A minibinder against the crAss001_48 related protein of Ligilactobacillus

The binder covered a surface of the target where exposed strands and loops met neighbouring helices, mixing aromatic side chains with charged and polar ones. The target was the crAss001_48 related protein from Ligilactobacillus, possibly a single domain of it, and the binder was a chain of 87 residues. All structures and binding effects described here were computed, not observed.

Target sequence: MTIRKYRKTATIKAEQFTGEPEQVFKYGMFPSVDNCANEFQYFLPTKEGDMRINLDDWIATGEKGEHWAIKDDIFKQTYELVEDQEMKKEEKAVTPVVKRVKEEKADLDEKIRKLKTFLNDDEKLSSIGKEQVNLLRCQLETMEKYSDILWSRIDDLKGW

Starting binder: SRKFKRLTFLDALKLREGNLIQTVDGKILEVLSVRIVPVKNKKGELEDGVNLHARRGERVWWFVVARDNTIFDVEKQKKIEALYKEV

A model of the two together, with the target as the first chain:
Amino acid sequence: MTIRKYRKTATIKAEQFTGEPEQVFKYGMFPSVDNCANEFQYFLPTKEGDMRINLDDWIATGEKGEHWAIKDDIFKQTYELVEDQEMKKEEKAVTPVVKRVKEEKADLDEKIRKLKTFLNDDEKLSSIGKEQVNLLRCQLETMEKYSDILWSRIDDLKGW
Amino acid sequence: SRKFKRLTFLDALKLREGNLIQTVDGKILEVLSVRIVPVKNKKGELEDGVNLHARRGERVWWFVVARDNTIFDVEKQKKIEALYKEV
């Protein structure tokens, strides 16, 4: 019997877990919450059961529609982007002002996500002072309020 | 004219898809799903909480309502003052 090397012939689809509620709802994800510690854990339903997933992990989708989570460092070490000219643009025509506000919100939300990831990393937090941690949490709150305002502006410009 | 009252844990358990809730700033959201999820309470005990998804247009909100009526915005990872249920 001889061990041989094999390469998979199928590709996967993947997107990074951002914690946005639309993404969570799309994949059927759910949380657990520690009310005392104000800590959140997230779970991705898979065929093998509920799998823990953290912000910035990747949600992989196989060809049969199955899902699993991959840590960011492992994903970057083991997968490369396949040049897919069929990546769809599902943009609706919008006014220039709505487009600019959406882009501003998208940029802000990426910064929010990165800051959340940093503030959930106890090892990195231990390397800075308590006052810096407190200020960064205040900064996050301000950024989230700003993002809510941008969303409300988009909602108002589109109407309901 | 619609009327809303403060949403409790027991109210959240009874919500169904299509029911209306309202945020503190007055946004009216339509419930998409209600699910039981684990919450560790302040005594360190596991208990049931209510996970809610609700929408306005294309945006979805993600809440957990704990048995002590604490409400979490899960996306923002923080407690919020209140949600309201249509009467």

Each step altered the working design, meaning the best binder up to that point, and was judged against it. Changes and positions always refer to the binder.

1. The changes were N to H at position 51 and Q to W at position 77. Binding-wise, the variant was predicted to be severely impaired, and it was dropped. N51, in the fourth strand, had rested against target P31. Q77, in the seventh, had touched target F40 and hydrogen-bonded to Y42 and the N38 backbone. Larger rings may have fitted these sites poorly, but no reliable complex emerged to show it.

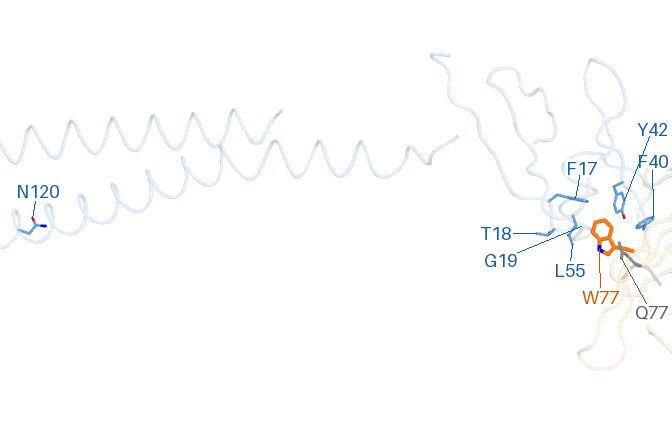
Q to W at position 77 near target F40 and Y42, with the old side chain gray, the new one orange and target residues blue. The close-ups each come from a single predicted structure, whose polar contacts are dashed; the text counts only contacts that most of the models share.

2. What K to T at position 27 and K to E at position 76 produced was far weaker predicted binding, so neither was kept. K27, in the third strand, had lain against target W151, while loop residue K76 had touched target E144 and paired with D148. The variant could not be placed with confidence. A glutamate facing those acids would probably be repelled, though its effect was not isolated.

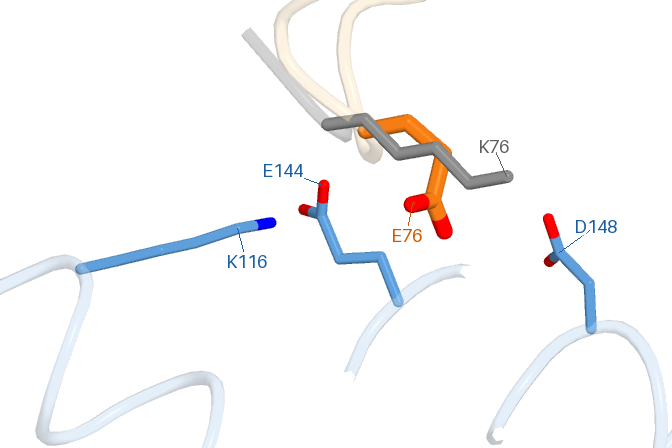
K to E at position 76, with target K116, E144 and D148.

3. V to H at position 60 and W to E at position 62, versus the working design: much weaker in prediction, and discarded. Both sat in the fifth strand. V60 had contacted target P21 and E22, and W62 had spread across target P21, V24, F30, P31 and Y42. Polar replacements plausibly suited this largely nonpolar patch badly, and the binding geometry became uncertain.

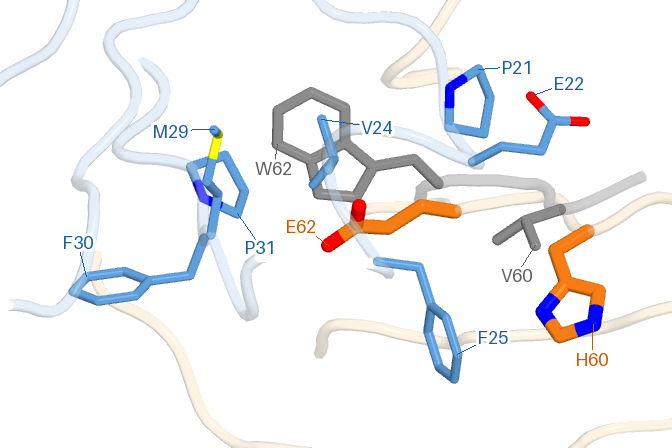
V to H at position 60 and W to E at position 62, with target P21, V24, F30 and P31.

4. The changes were F to V at position 72 and E to D at position 75. Predicted binding was greatly impaired, and the pair was rejected. F72, in the sixth strand, had covered target V33, N35 and F40. Loop residue E75 had touched target P21 and hydrogen-bonded to K116 through its backbone. Either shorter replacement might have left a gap; no dependable arrangement was found.

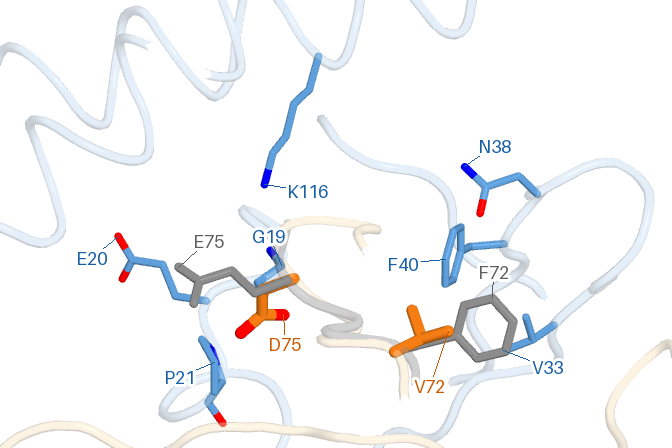
F to V at position 72 and E to D at position 75, with target P21, V33, F40 and K116.

5. What W to K at position 61 produced was much weaker computed binding, and the tryptophan stayed. From the fifth strand it had leaned on target W151. The variant lacked a credible placement, perhaps because a flexible, charged chain could not replace a broad ring, either against the target or within the binder's own fold.

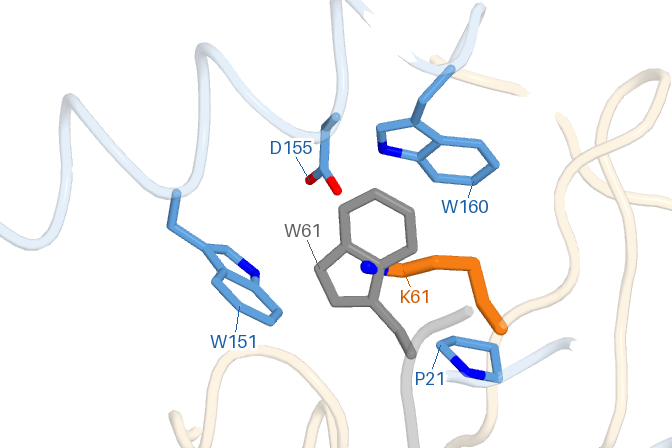
W to K at position 61, with target W151, D155 and W160.

6. F to W at position 72, versus the working design: predicted to be far weaker, and set aside. No convincing complex formed, although the residue remained aromatic. Together with step 4, this suggested that the site on target V33, N35 and F40 was selective for size and shape.

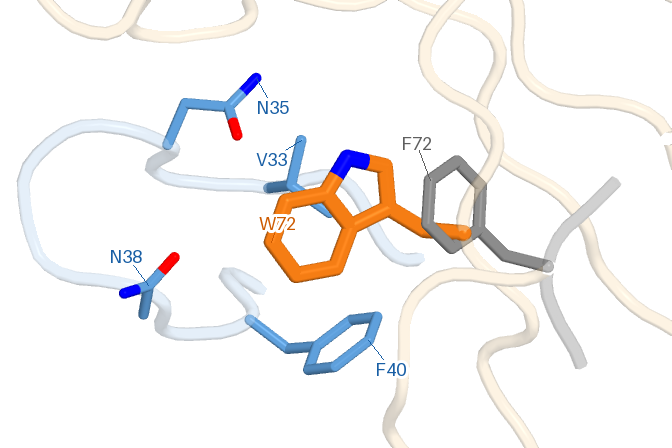
F to W at position 72, with target V33, N35 and F40.

7. The change was D to S at position 68. Modelled binding was heavily impaired, and the aspartate was retained. This loop residue had hydrogen-bonded to target N35, which the shorter serine might not reach. That contact seemed too modest to explain why the whole complex became uncertain.

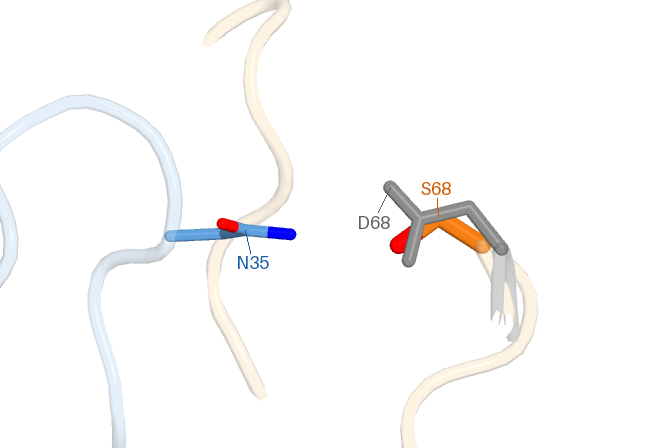
D to S at position 68, with target N35.

8. What E to W at position 75 and K to R at position 78 produced was tighter predicted binding, and the variant became the working design. W75 kept the contacts with target P21 and K116 and extended its ring to I112 and E144. In the seventh strand, K78 had only grazed the target, whereas R78 met target E141 and formed a salt bridge with E144. Elsewhere, binder R35 paired with target D50, and binder K27 left W151. Added burial and charge pairing were both plausible contributors.

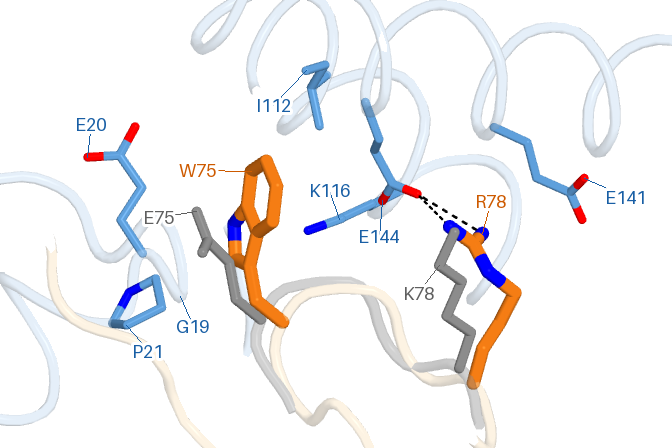
E to W at position 75 and K to R at position 78, with target P21, I112, E141 and E144.

9. R to F at position 35 and R to V at position 59, versus the working design: much weaker as modelled, and not adopted. R35, in the third strand, had bridged to target D50 while lying on F30. R59, in the fifth, had done likewise with target D148 and W151. Both replacements made only glancing contact, probably because neither offered arginine's combination of reach and positive charge.

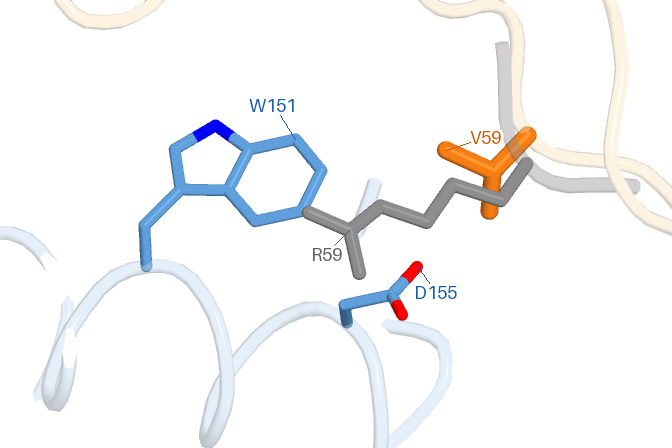
R to V at position 59, with target W151 and D155.

10. The change was N to Y at position 51. Binding-wise, the variant was predicted to be greatly impaired, and it was abandoned. Tyrosine kept the contact with target P31, added F30 and hydrogen-bonded to the M29 backbone. However, binder W62 lost target F30, and binder Q77 lost its bond to target N38. The larger ring may have gained its contacts at the expense of more valuable ones.

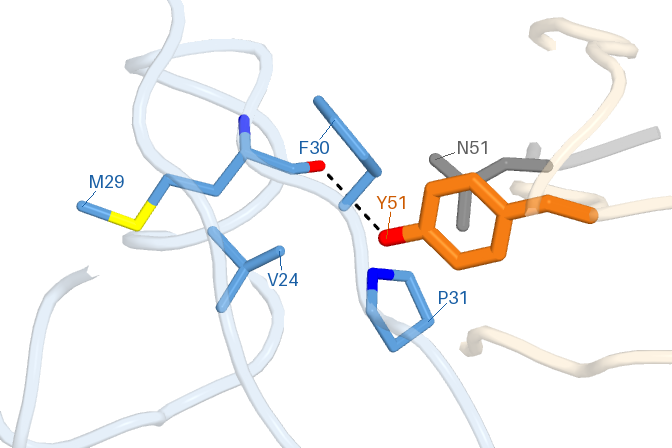
N to Y at position 51, with target M29, F30 and P31.

11. What E to M at position 58 and R to K at position 59 produced was far weaker predicted binding, and both were discarded. Loop residue E58 had paired with target K158, whereas methionine merely brushed W160. K59 paired with target D155 in place of D148 and W151, and the binder shifted. Preserving the positive charge at position 59 had not preserved its partners.

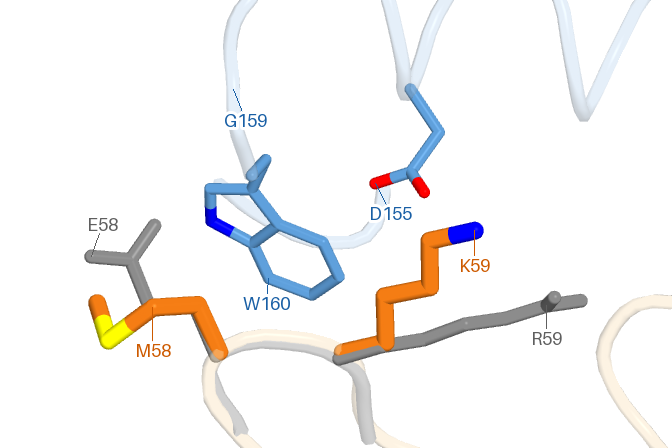
E to M at position 58 and R to K at position 59, with target D155 and W160.

12. H to M at position 53 and W to E at position 75, versus the working design: about equivalent in prediction, so neither was carried forward. In the fourth strand, H53 had touched target F25, and methionine also reached P21 and V24. Restoring E75 gave up target I112 and E144. A gain at one site may have offset a loss at the other.

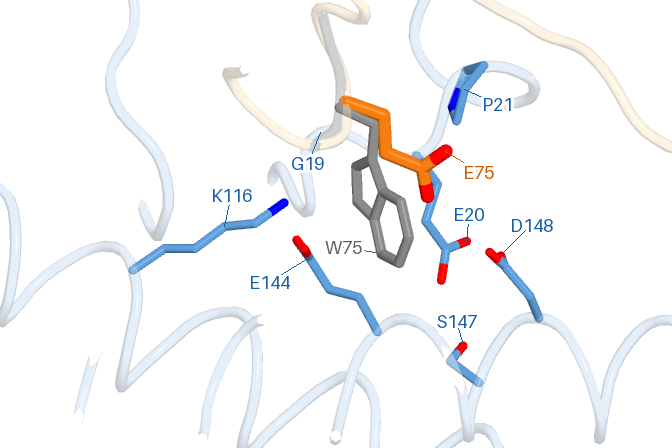
W to E at position 75, with target P21, K116 and E144.

13. The changes were L to I at position 32 and Q to F at position 77. Predicted binding was impaired, and the pair was dropped. I32, in the third strand, still contacted target F25. F77 stayed on target F40 but lacked the hydrogen bonds to N38 and Y42. As in step 1, a ring seemed a poor substitute for the amide, although neither step tested that alone.

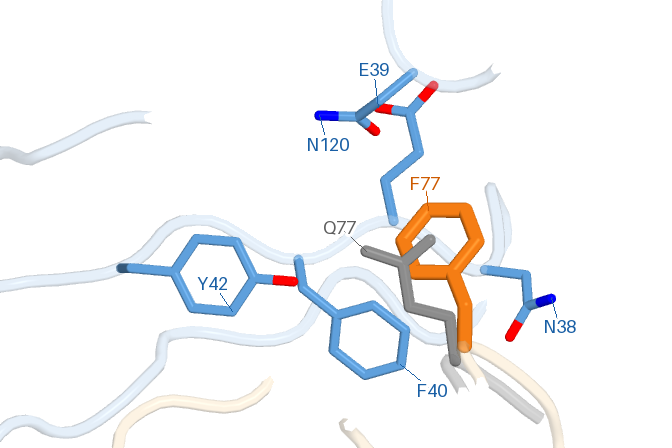
Q to F at position 77, with target N38, F40 and Y42.

14. What N to M at position 41 and R to M at position 78 produced was essentially unaltered predicted binding, and the working design stood. M41, in the third strand, settled against target N35, which asparagine had only skimmed. M78 lost target E141 and E144. Either the new packing compensated, or that exposed salt bridge contributed little.

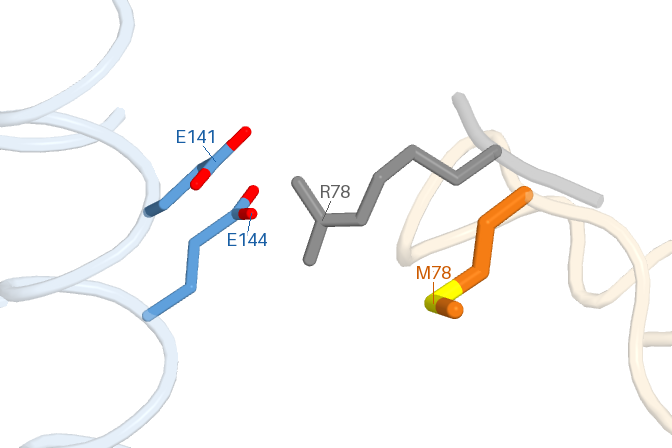
R to M at position 78, with target E141 and E144.

15. H to F at position 53, versus the working design: predicted to be stronger, and adopted. Phenylalanine kept the contact with target F25 and added V24. A wholly nonpolar ring probably suited these helix residues better than histidine, whose nitrogens are costly to bury without partners.

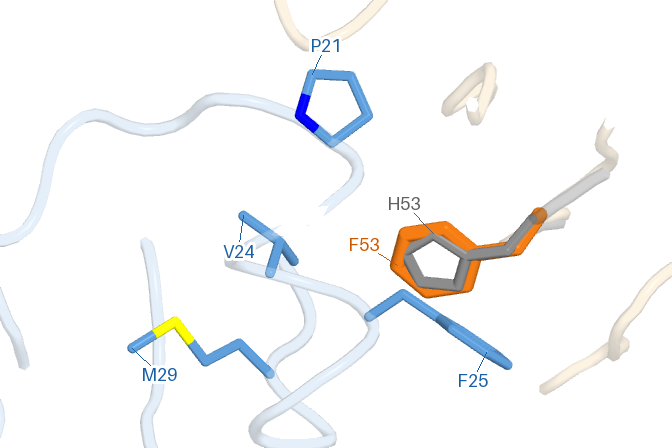
H to F at position 53, with target V24 and F25.

16. The change was V to I at position 74. Modelled binding was about unchanged, and valine remained. This loop residue had rested on target F40, and isoleucine also reached P31. The site apparently had room for the extra carbon but did not reward it.

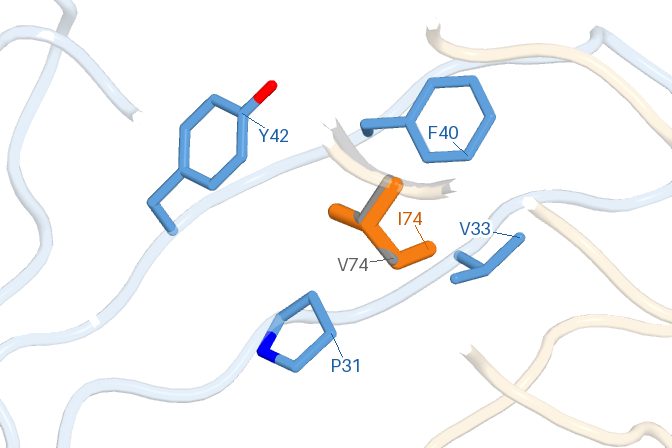
V to I at position 74, with target P31 and F40.

17. What F to M at position 53 and V to A at position 74 produced was weaker predicted binding, and neither was kept. M53 retained target V24 and F25 and added P21. A74 lost target F40, though its backbone hydrogen-bonded to Y42. Reduced packing at position 74 or the loss of a rigid ring at position 53 could have been responsible.

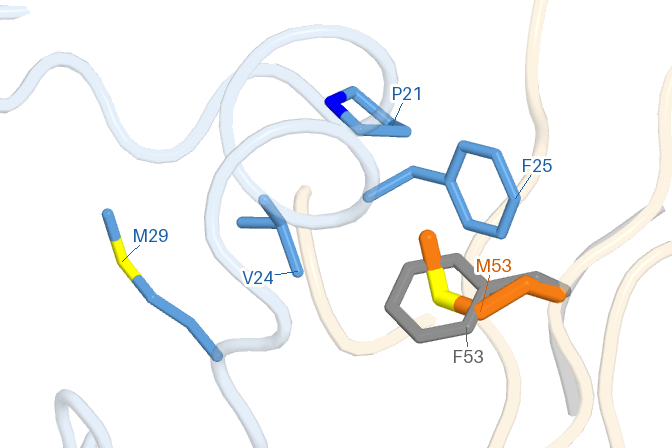
F to M at position 53, with target P21, V24 and F25.

The best design was that of step 15, carrying F53, W75 and R78. Its interface was modelled with confidence, and its predicted binding far exceeded that of the starting binder.

Final binder: SRKFKRLTFLDALKLREGNLIQTVDGKILEVLSVRIVPVKNKKGELEDGVNLFARRGERVWWFVVARDNTIFDVWKQRKIEALYKEV

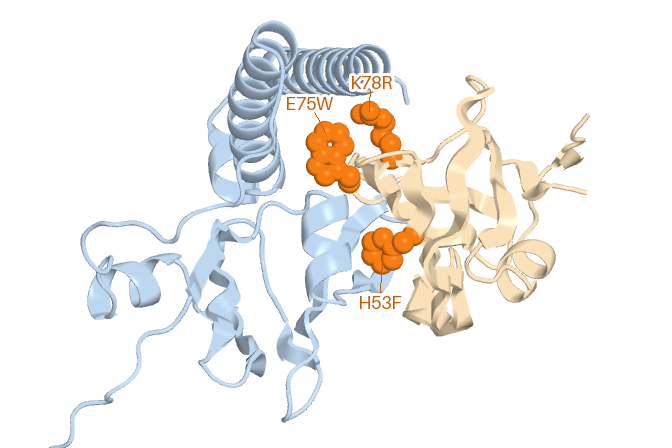
The final complex, with the target pale blue, the binder pale orange and side chains that differ from the start as orange spheres.

The predictions favored nonpolar cover for the target's patch from P21 to P31, supplied by binder F53, V60 and W62. They also favored W61, phenylalanine at position 72 against target V33 and F40, and valine or isoleucine at position 74. Binder P38 and K40 held the target's V33 and N35 through backbone hydrogen bonds throughout the best designs. W75 and R78 helped as a pair, though each could be replaced without predicted cost when accompanied by another change.

Around this core, the favored designs matched charges: binder R35 to target D50, binder R59 and K76 to target D148, and binder E58 to target K158. They kept N51 compact, D68 intact and Q77 able to form hydrogen bonds. Much of this evidence came from paired changes. Within that limit, the predictions argued against acids at positions 62 and 76, bulky rings at positions 51 and 77, lysine at position 61, resizing F72, and replacing the arginines at positions 35 and 59.